# Mutational analysis of a nanobody directed at a putative streptococcal hydrolase

The target is a putative hydrolase from Streptococcus, or possibly one domain of it.

Target sequence: MKILQEARDFVYAELKDEMSGHDWWHIVRVTNIAVEIAKQERADVFICELAALLHDIADGKLNESEEVGLQKVEQWLQNHQASEAEIAHVLEIVSTMSFKGDHQQKNISTLEGKIVQDADRLERLE

Starting nanobody, numbered sequentially along the chain: QVQLQESGGGLVQPGGSLRLSCAASGTTVEKHLMGWYRQAPGKERELVASISSDGGIYYAESVEGRFTISRDNVKNTLYLQMNSLKPEDTAMYYCRDFIKMSWGQGTQVTVSS

Here is the predicted structure of the unmutated complex.
């Protein structure tokens, strides 16, 4: 699980000074929720954990644009030797989480994506 | 504004071939993670193939060896060559730009005996 620890370190470095409520502790809580649901649903825990860790890196408030953020996530995954299947799945999840509104959220097509989205929604309601 | 226009679907017999095209505007297929999805009636949409910005390619197990994803950067077009088609390949096929978070409208592929 070296890539998961590398993702924690990367996200911590990117978010540690963030003042807007998308801080590191939000990531920790969302990730813990996603992992727990993934275990209960017998989903791919690794994908859920990785996507949950990286999901705010693409946030448009943290980048020049959401597109820049999504390319940052893709590039990071490539540089840390994620498989092409892992890259595609994580980018699918992160890119479909980024919009409010029912029509965007209805495009999440995998169990893992639904789990991470639900974890993020649950944490934000708290 | 990004537009993705799929074409090349149709009705074919099992064992046949089709080539799907996705003409893009407002984006550059070379620079983005791009993919083909399919959705059969009553089923979840699934990723069947993707090509990343550095050229890395993924295929779902159900299509590996039969389908080939490619792109023509001059024409700004993504392709899916589908060979040895089976009835279970029947679906609406969609092009996606993951970075622009954009979908095409889809092209129907029907494989019937």
């Amino acid at each position: 699980m070296k890539i998961l620890q590398e993702a924690r370190d990367f996200v911590y470095a990117e978010l540690k000074d963030e003042m807007s409520g998308h801080d590191w502790w939000h990531i920790v809580r969302v990730t813990n929720i996603a992992v727990e649901i993934a275990k209960q649903e017998r989903a791919d825990v690794f994908i859920c954990e990785l996507a949950a860790l990286l999901h705010d890196i693409a946030d448009g408030k943290l980048n020049e644009s959401e597109e820049v953020g999504l390319q940052k996530v893709e590039q990071w995954l490539q540089n840390h030797q994620a498989s092409e299947a892992e890259i595609a799945h994580v980018l699918e999840i992160v890119s479909t989480m980024s919009f409010k509104g029912d029509h965007q959220q209805k495009n999440i097509s995998t169990l893992e994506g639904k789990i991470v989205q639900d974890a993020d929604r649950l944490e934000r309601l708290e | 504004q990004v537009q993705l226009q799929e074409s090349g679907g149709g009705l074919v017999q099992p064992g046949g071939s089709l080539r799907l095209s996705c003409a893009a505007s407002g984006t550059t297929v070379e620079k983005h993670l791009m993919g083909w999805y399919r959705q059969a009636p009553g089923k979840e949409r699934e990723l069947v193939a993707s090509i990343s910005s550095d050229g890395g390619i993924y295929y779902a197990e159900s299509v590996e060896g039969r389908f080939t994803i490619s792109r023509d950067n001059v024409k700004n077009t993504l392709y899916l060559q589908m060979n040895s088609l089976k009835p279970e390949d029947t679906a609406m096929y969609y092009c996606r730009d993951f970075i622009k978070m954009s979908w095409g409208q889809g092209t129907q592929v029907t494989v019937s005996s």

All structures and outcomes here are model predictions, and experiments might show different effects on binding.

## 1. Ser50Ile

If the Ser50Ile mutation is made in CDR2, binding is predicted to be far poorer than for the starting design, which serves as the reference. Ser50 only grazes Ala88 of the target, and with isoleucine in its place no reliable binding pose emerges. A larger, branched side chain may not fit here, although without a dependable structure this remains conjecture. Serine is retained.

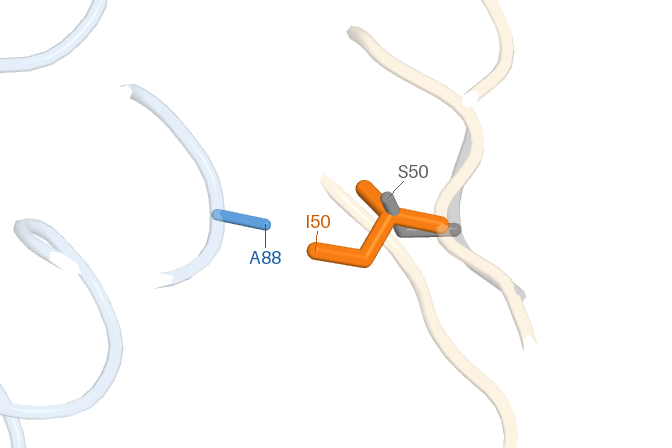
Ser50Ile overlaid on the reference pose near target Ala88, with the old side chain in gray, the new one in orange and target residues in blue. Only one of the repeated predictions is pictured each time, with dashes for its possible hydrogen bonds; some don't hold up in repeat predictions, and the text doesn't count them.

## 2. Asp54Ser

Next to the reference, the Asp54Ser variant is predicted to bind about equally well. Asp54, in CDR2, packs against the target's Gln78 but brings its negative charge close to that of Glu84. Serine removes the charge, yet is too short to do more than brush Gln78. Relief from repulsion and loss of packing plausibly cancel, and the reference is unchanged.

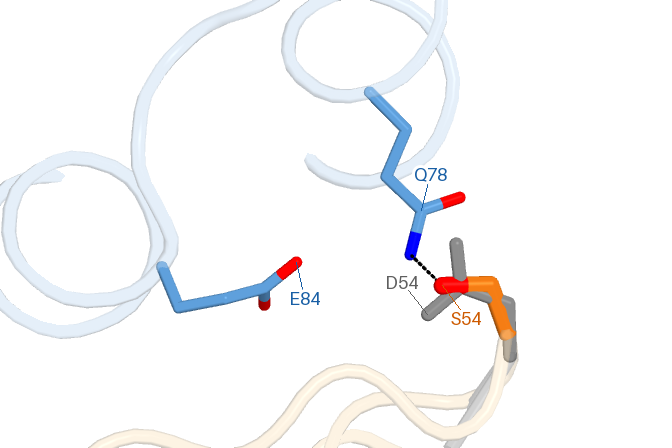
Asp54Ser with Gln78 and Glu84 of the target.

## 3. Ile57His

Carrying Ile57His, the modelled complex appears much less stable than the reference. This CDR2 position lies at the margin of the interface, where isoleucine and histidine alike make only glancing contact with the target's Glu84. The contacts do not explain so large a loss. Isoleucine stays.

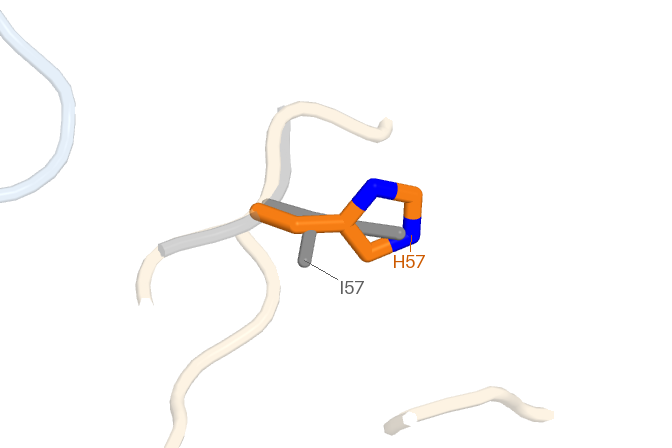
Ile57His, with no target residue near enough to be drawn.

## 4. Ser53Pro

Should Ser53Pro be introduced, recognition of the target is expected to deteriorate sharply. Ser53 of CDR2 hydrogen bonds to the target's Glu74 and Gln78, and its bonding to Glu74 also involves the backbone. Proline has neither a hydroxyl nor a backbone NH to donate, and it is left in only faint contact with these residues. The loss of this polar anchor probably accounts for the result, and the mutation is discarded.

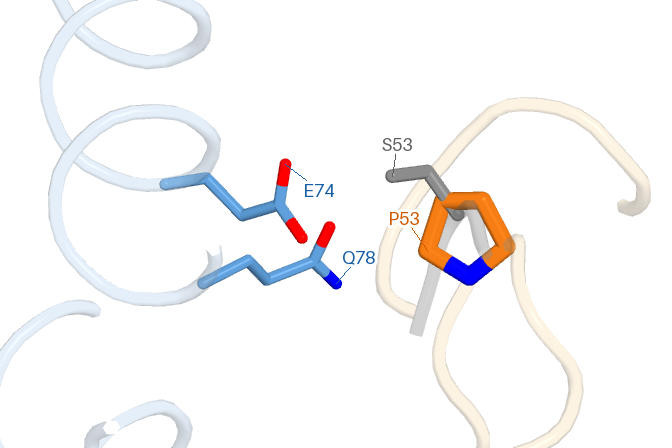
Ser53Pro with Glu74 and Gln78 of the target.

## 5. Asp54Asn

With Asp54Asn, predicted binding is better than that of the reference. Asparagine is nearly the same size and shape as aspartate, so it preserves the packing against the target's Gln78 while removing the negative charge near Glu84. The comparison with serine, which shed both charge and packing, suggests that the benefit depends on neutralizing this position without shortening it. The variant becomes the new reference.

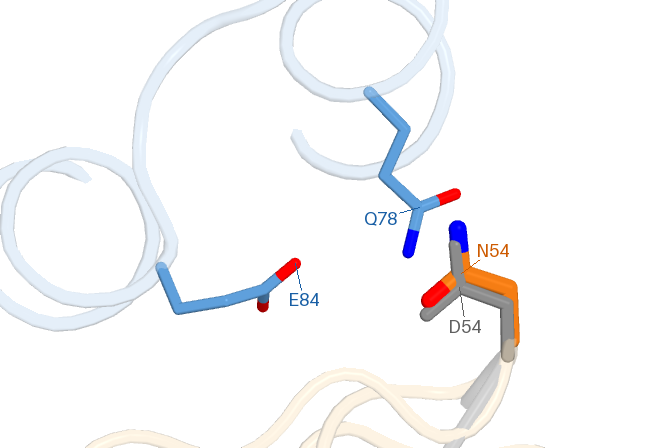
Asp54Asn with Gln78 and Glu84 of the target.

## 6. Phe98Tyr

Relative to the reference, the Phe98Tyr variant has much the same predicted affinity. In CDR3, either aromatic ring rests against Leu91 and Glu92 of the target. The added hydroxyl finds no hydrogen-bonding partner across the interface, so the ring itself seems to supply the useful contact. Phenylalanine is kept.

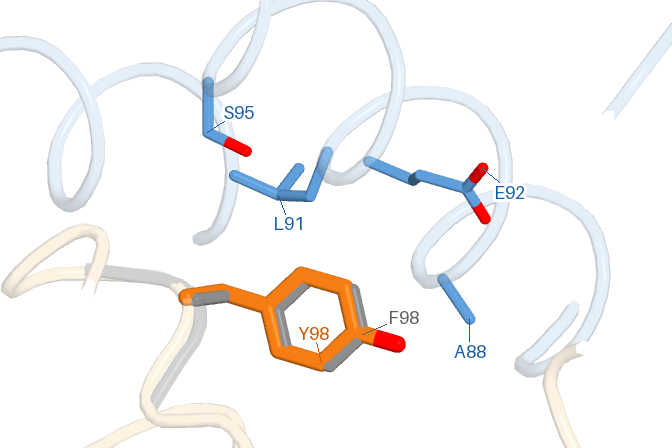
Phe98Tyr with Ala88, Leu91, Glu92 and Ser95 of the target.

## 7. Asn54Ile

The complex carrying Asn54Ile is computed to be far less stable than the reference. Isoleucine still packs against the target's Gln78, but in CDR3 the binder's Met101 loses its contact with target Ser95. Neutrality and packing at position 54 therefore seem insufficient by themselves. Aspartate, serine and asparagine are all small and polar, and a branched hydrocarbon may suit neither this polar surface nor the shape of the loop. Asn54 remains.

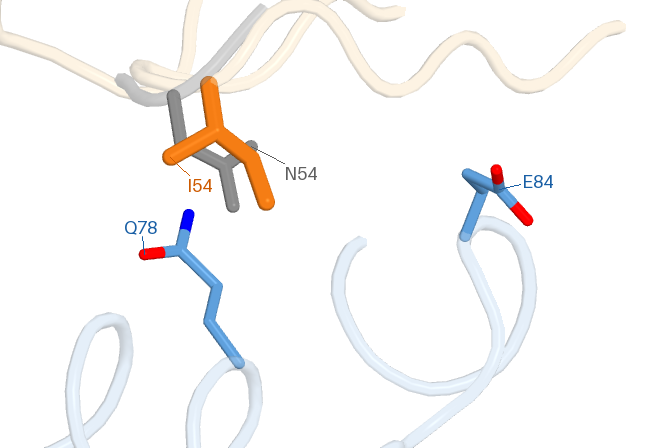
Asn54Ile with Gln78 and Glu84 of the target.

## 8. Leu33Pro

Should Leu33Pro be made in CDR1, the model expects recognition of the target to suffer severely. Leu33 forms a hydrophobic contact with the target's Leu91, whereas the proline variant cannot be placed on the target with confidence. Proline has a shorter reach and also constrains the backbone, and either property could be responsible. The mutation is not adopted.

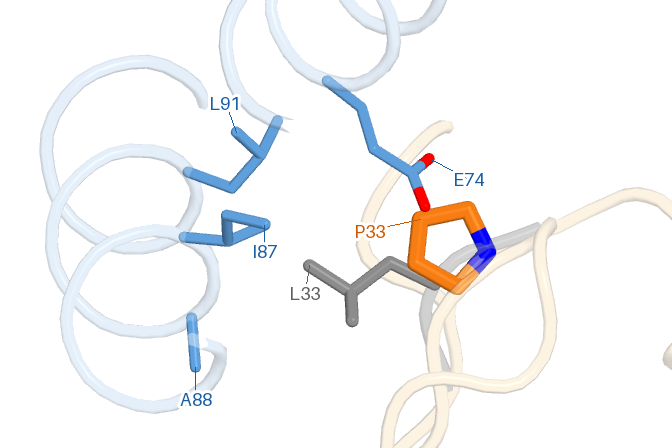
Leu33Pro overlaid on the reference pose, with Glu74, Ile87, Ala88 and Leu91 of the target.

## 9. Leu33Val

If Leu33Val is made, binding is predicted to be much poorer than for the reference. Again no trustworthy pose is obtained. Valine is hydrophobic and lacks proline's ring, but it is a carbon shorter than leucine and branches nearer the backbone. This suggests that position 33 needs leucine's length and shape to meet the target's Leu91. Leucine is retained.

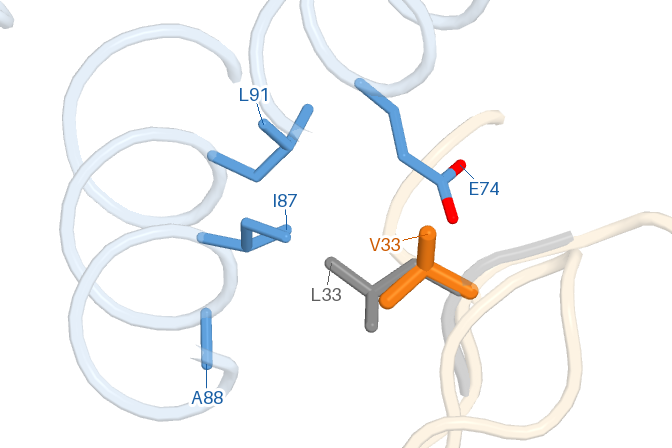
Leu33Val overlaid on the reference pose, with Glu74, Ile87, Ala88 and Leu91 of the target.

## 10. Arg96Tyr

Compared with the reference, the Arg96Tyr variant is predicted to bind better. Arg96, in CDR3, hydrogen bonds to the target's Ser95, and tyrosine keeps a hydrogen bond to the same residue. Since the partner is unchanged, the contacts alone do not explain the gain. One possibility is that a rigid, neutral side chain costs less to immobilize and shield from water than a flexible arginine with no salt bridge to the target. This variant, carrying Asp54Asn/Arg96Tyr, becomes the reference.

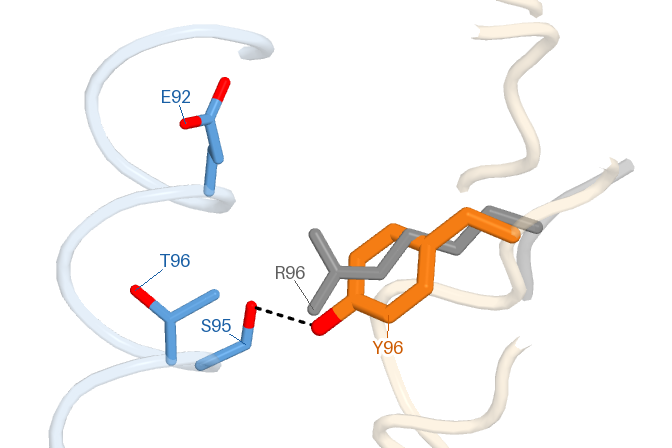
Arg96Tyr with Glu92, Ser95 and Thr96 of the target.

## 11. Ser50Tyr

With Ser50Tyr, the modelled complex appears far less stable than the reference. Where serine scarcely reaches the target's Ala88, tyrosine packs against both Ala88 and Glu84 and hydrogen bonds to Glu84, including its backbone. At the same time, the binder's Tyr58 loses its packing against Glu84. The new contacts may come at the price of crowding the surrounding interface, consistent with the poor tolerance of isoleucine here. Ser50 stays.

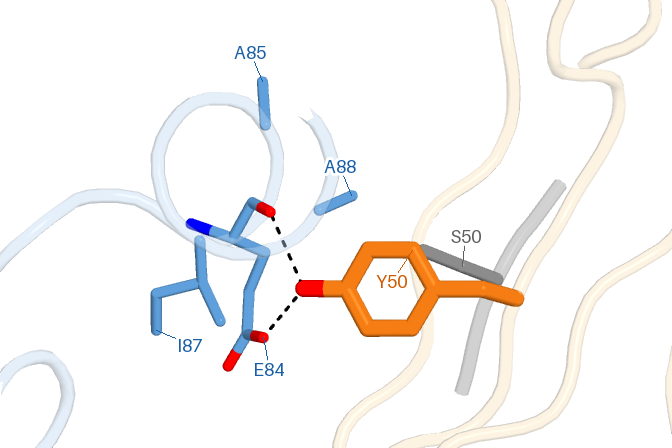
Ser50Tyr with Glu84, Ala85, Ile87 and Ala88 of the target.

## 12. Leu33Arg

Should Leu33Arg be introduced, predicted recognition of the target deteriorates. Arginine gives up the contact with the target's Leu91, packing instead against Glu74 and Ile87 and forming salt bridges with Glu74 and Glu84. Meanwhile the binder's Ser53 loses its hydrogen bonds to Glu74 and Gln78. The charge pairing may explain why the loss is milder than with proline or valine, but it apparently cannot repay the interactions it displaces. The reference stands.

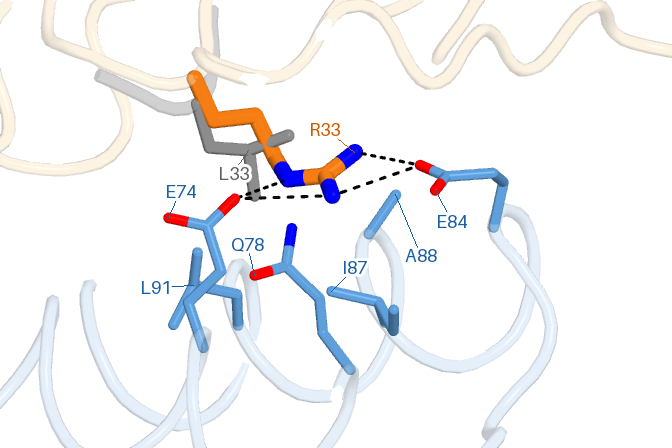
Leu33Arg with Glu74, Gln78, Glu84, Ile87, Ala88 and Leu91 of the target.

## 13. Ser52Tyr

If Ser52Tyr is made in CDR2, binding is expected to be far poorer. In the reference, Ser52 lies in light contact with the target's Glu74, Gln78 and Glu84, and the tyrosine variant yields no credible pose. A small residue bordered by these helical side chains probably has little room to grow into an aromatic ring. Serine is kept.

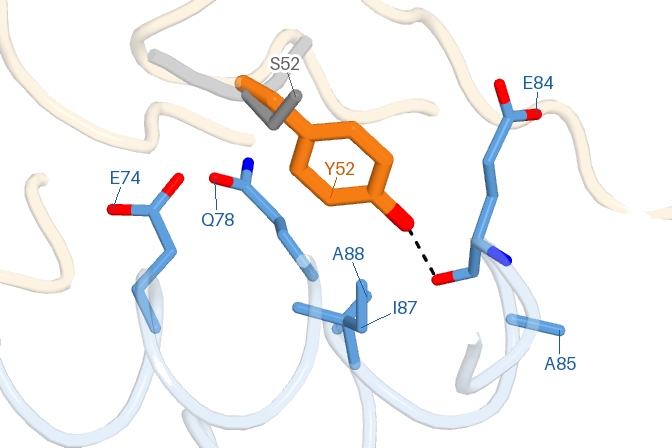
Ser52Tyr with Glu74, Gln78, Glu84, Ala85, Ile87 and Ala88 of the target.

## 14. Ser50Asp

Next to the reference, the Ser50Asp variant is predicted to bind far worse. Aspartate replaces the slight contact with the target's Ala88 with a negative charge close to Glu84. Repulsion is a likely contributor, but neutral isoleucine and tyrosine are also very unfavorable. All are larger than serine, so limited space is the simplest shared explanation. The mutation is set aside.

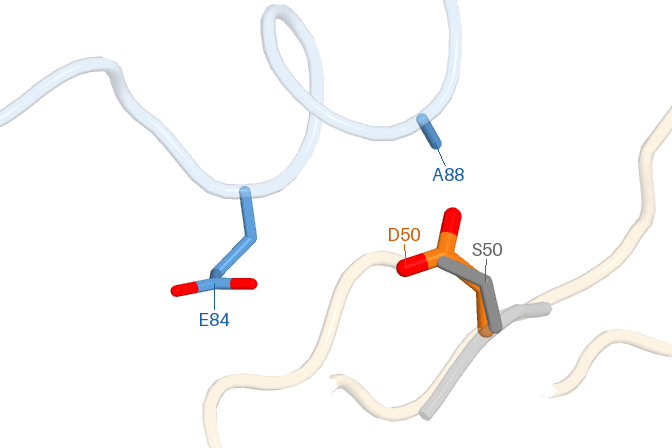
Ser50Asp with Glu84 and Ala88 of the target.

## 15. Gly56Val

Carrying Gly56Val, the complex is computed to be much less stable than the reference. Gly56 of CDR2 hardly meets the target's Glu84, while valine packs against it. That added contact offers no obvious reason for the loss. Glycine can adopt backbone angles that are strained for other residues, particularly those branched near the backbone, so valine may distort the loop. Glycine remains.

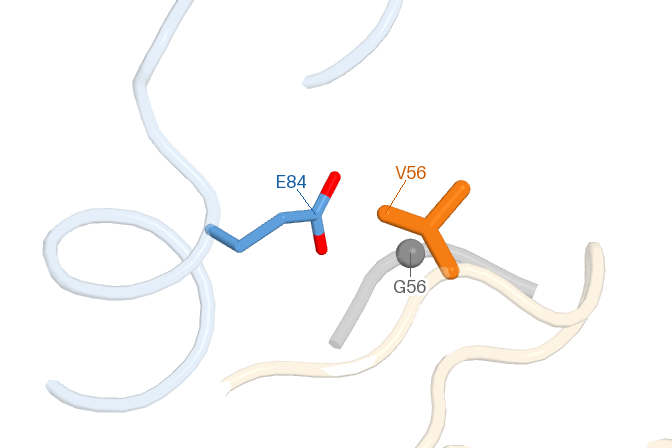
Gly56Val with Glu84 of the target.

## 16. Gly56Glu

Should Gly56Glu be made, recognition of the target is predicted to weaken. Glutamate packs against the target's Glu84 and places a like charge beside it. The penalty is nevertheless smaller than for neutral valine, so charge cannot be the whole explanation at this position. Both results fit a loop that prefers glycine and tolerates branching near the backbone especially poorly. The reference is unchanged.

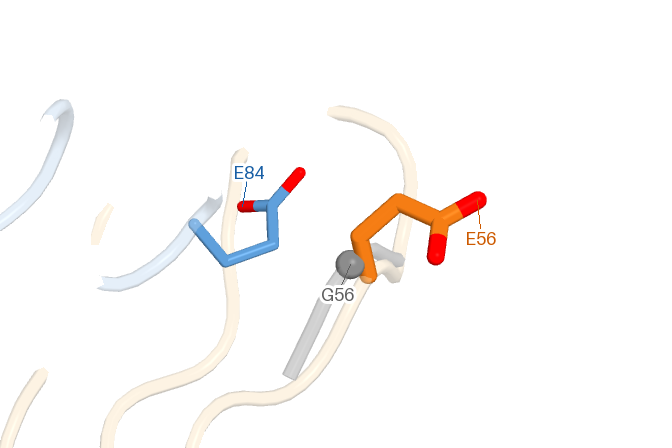
Gly56Glu with Glu84 of the target.

## 17. Tyr58Asn

If Tyr58Asn is made in CDR2, predicted binding is comparable to that of the reference. Asparagine packs against the target's Glu84 and Ala85, as tyrosine does, and the binder's Ser52 gains a hydrogen bond to Glu84. An aromatic ring thus appears dispensable here, although the new bond may be offsetting a small loss. With no clear advantage to the change, Tyr58 is retained.

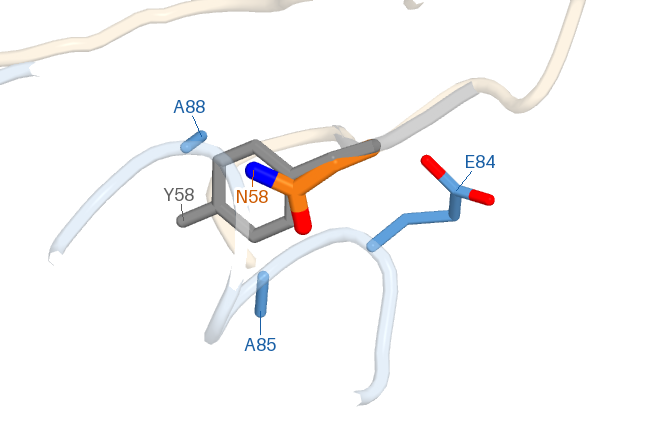
Tyr58Asn with Glu84, Ala85 and Ala88 of the target.

## 18. Met101Leu

Relative to the reference, the Met101Leu variant is predicted to bind less well. Met101 of CDR3 lies across Glu66, Leu70, Ser95 and Ser98 of the target. Leucine keeps Leu70 and Ser95 but loses Glu66 and Ser98. Although both side chains are hydrophobic, the longer and more flexible methionine seems better able to span this site, and it is kept.

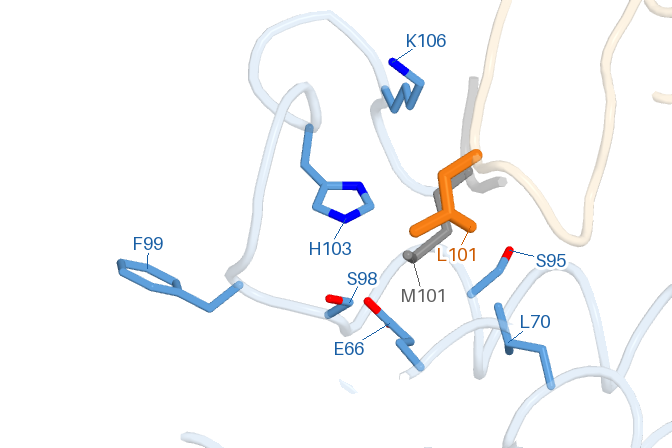
Met101Leu with Glu66, Leu70, Ser95, Ser98, Phe99, His103 and Lys106 of the target.

## 19. Lys100His

Carrying Lys100His, the modelled complex appears less stable than the reference. Lys100, in CDR3, packs against the target's Glu67 and forms a salt bridge with it. Histidine, shorter and mostly uncharged at neutral pH, keeps only the packing. Elsewhere, the binder gains a backbone hydrogen bond between Leu33 and target Glu74, and a hydrogen bond from Ser52 to target Glu84, but these apparently do not replace the lost charge pair. Lysine is retained.

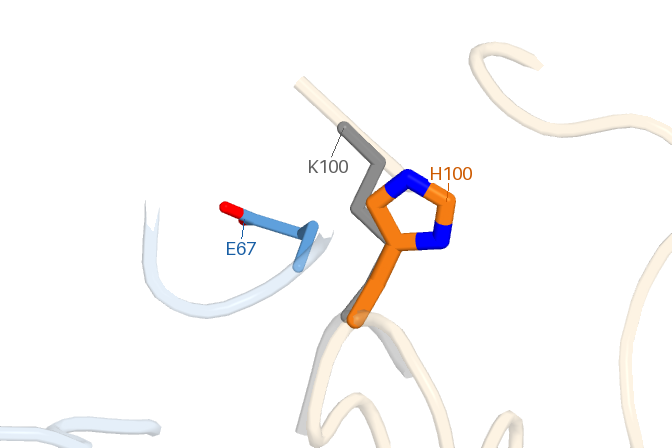
Lys100His with Glu67 of the target.

## The best design and what the target favors

The best design overall carries Asp54Asn/Arg96Tyr. It is predicted to bind far better than the starting nanobody, and its interface is modelled with confidence.

Final sequence: QVQLQESGGGLVQPGGSLRLSCAASGTTVEKHLMGWYRQAPGKERELVASISSNGGIYYAESVEGRFTISRDNVKNTLYLQMNSLKPEDTAMYYCYDFIKMSWGQGTQVTVSS

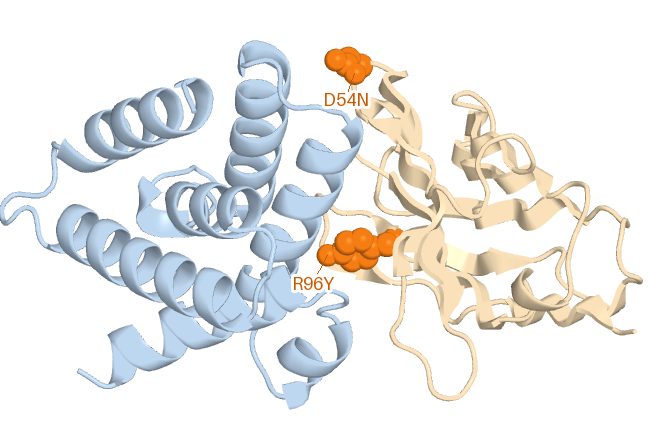
The final complex, with the target in pale blue, the binder in pale orange and the side chains that differ from the start as orange spheres.

The predictions favor a binder that covers the hydrophobic patches of this helical surface while complementing its many glutamates. Around the target's Leu91, they favor leucine at binder position 33 and an aromatic ring at 98. Around the target's Leu70, position 101 is better served by the reach of methionine than by leucine. The binder's Ile99 also packs there, although it was not varied.

Among the polar contacts, the predictions favor serine at binder position 53 for hydrogen bonding to the target's Glu74 and Gln78, neutral asparagine at 54 against Gln78, tyrosine at 96 for hydrogen bonding to Ser95, and positively charged lysine at 100 opposite Glu67. The binder's His32 and Tyr37 hydrogen bond to the target's Glu67 and Glu92, respectively, and its Glu44 forms a salt bridge with target Lys114, but the importance of these contacts is untested.

In CDR2, the models prefer small residues at positions 50, 52 and 56 and isoleucine over histidine at 57, while 58 accepts either tyrosine or asparagine. They disfavor negative charge near the target's Glu84, proline at binder positions 33 and 53, a branched hydrophobic side chain at 54, and substitutions that gain new contacts by displacing established ones.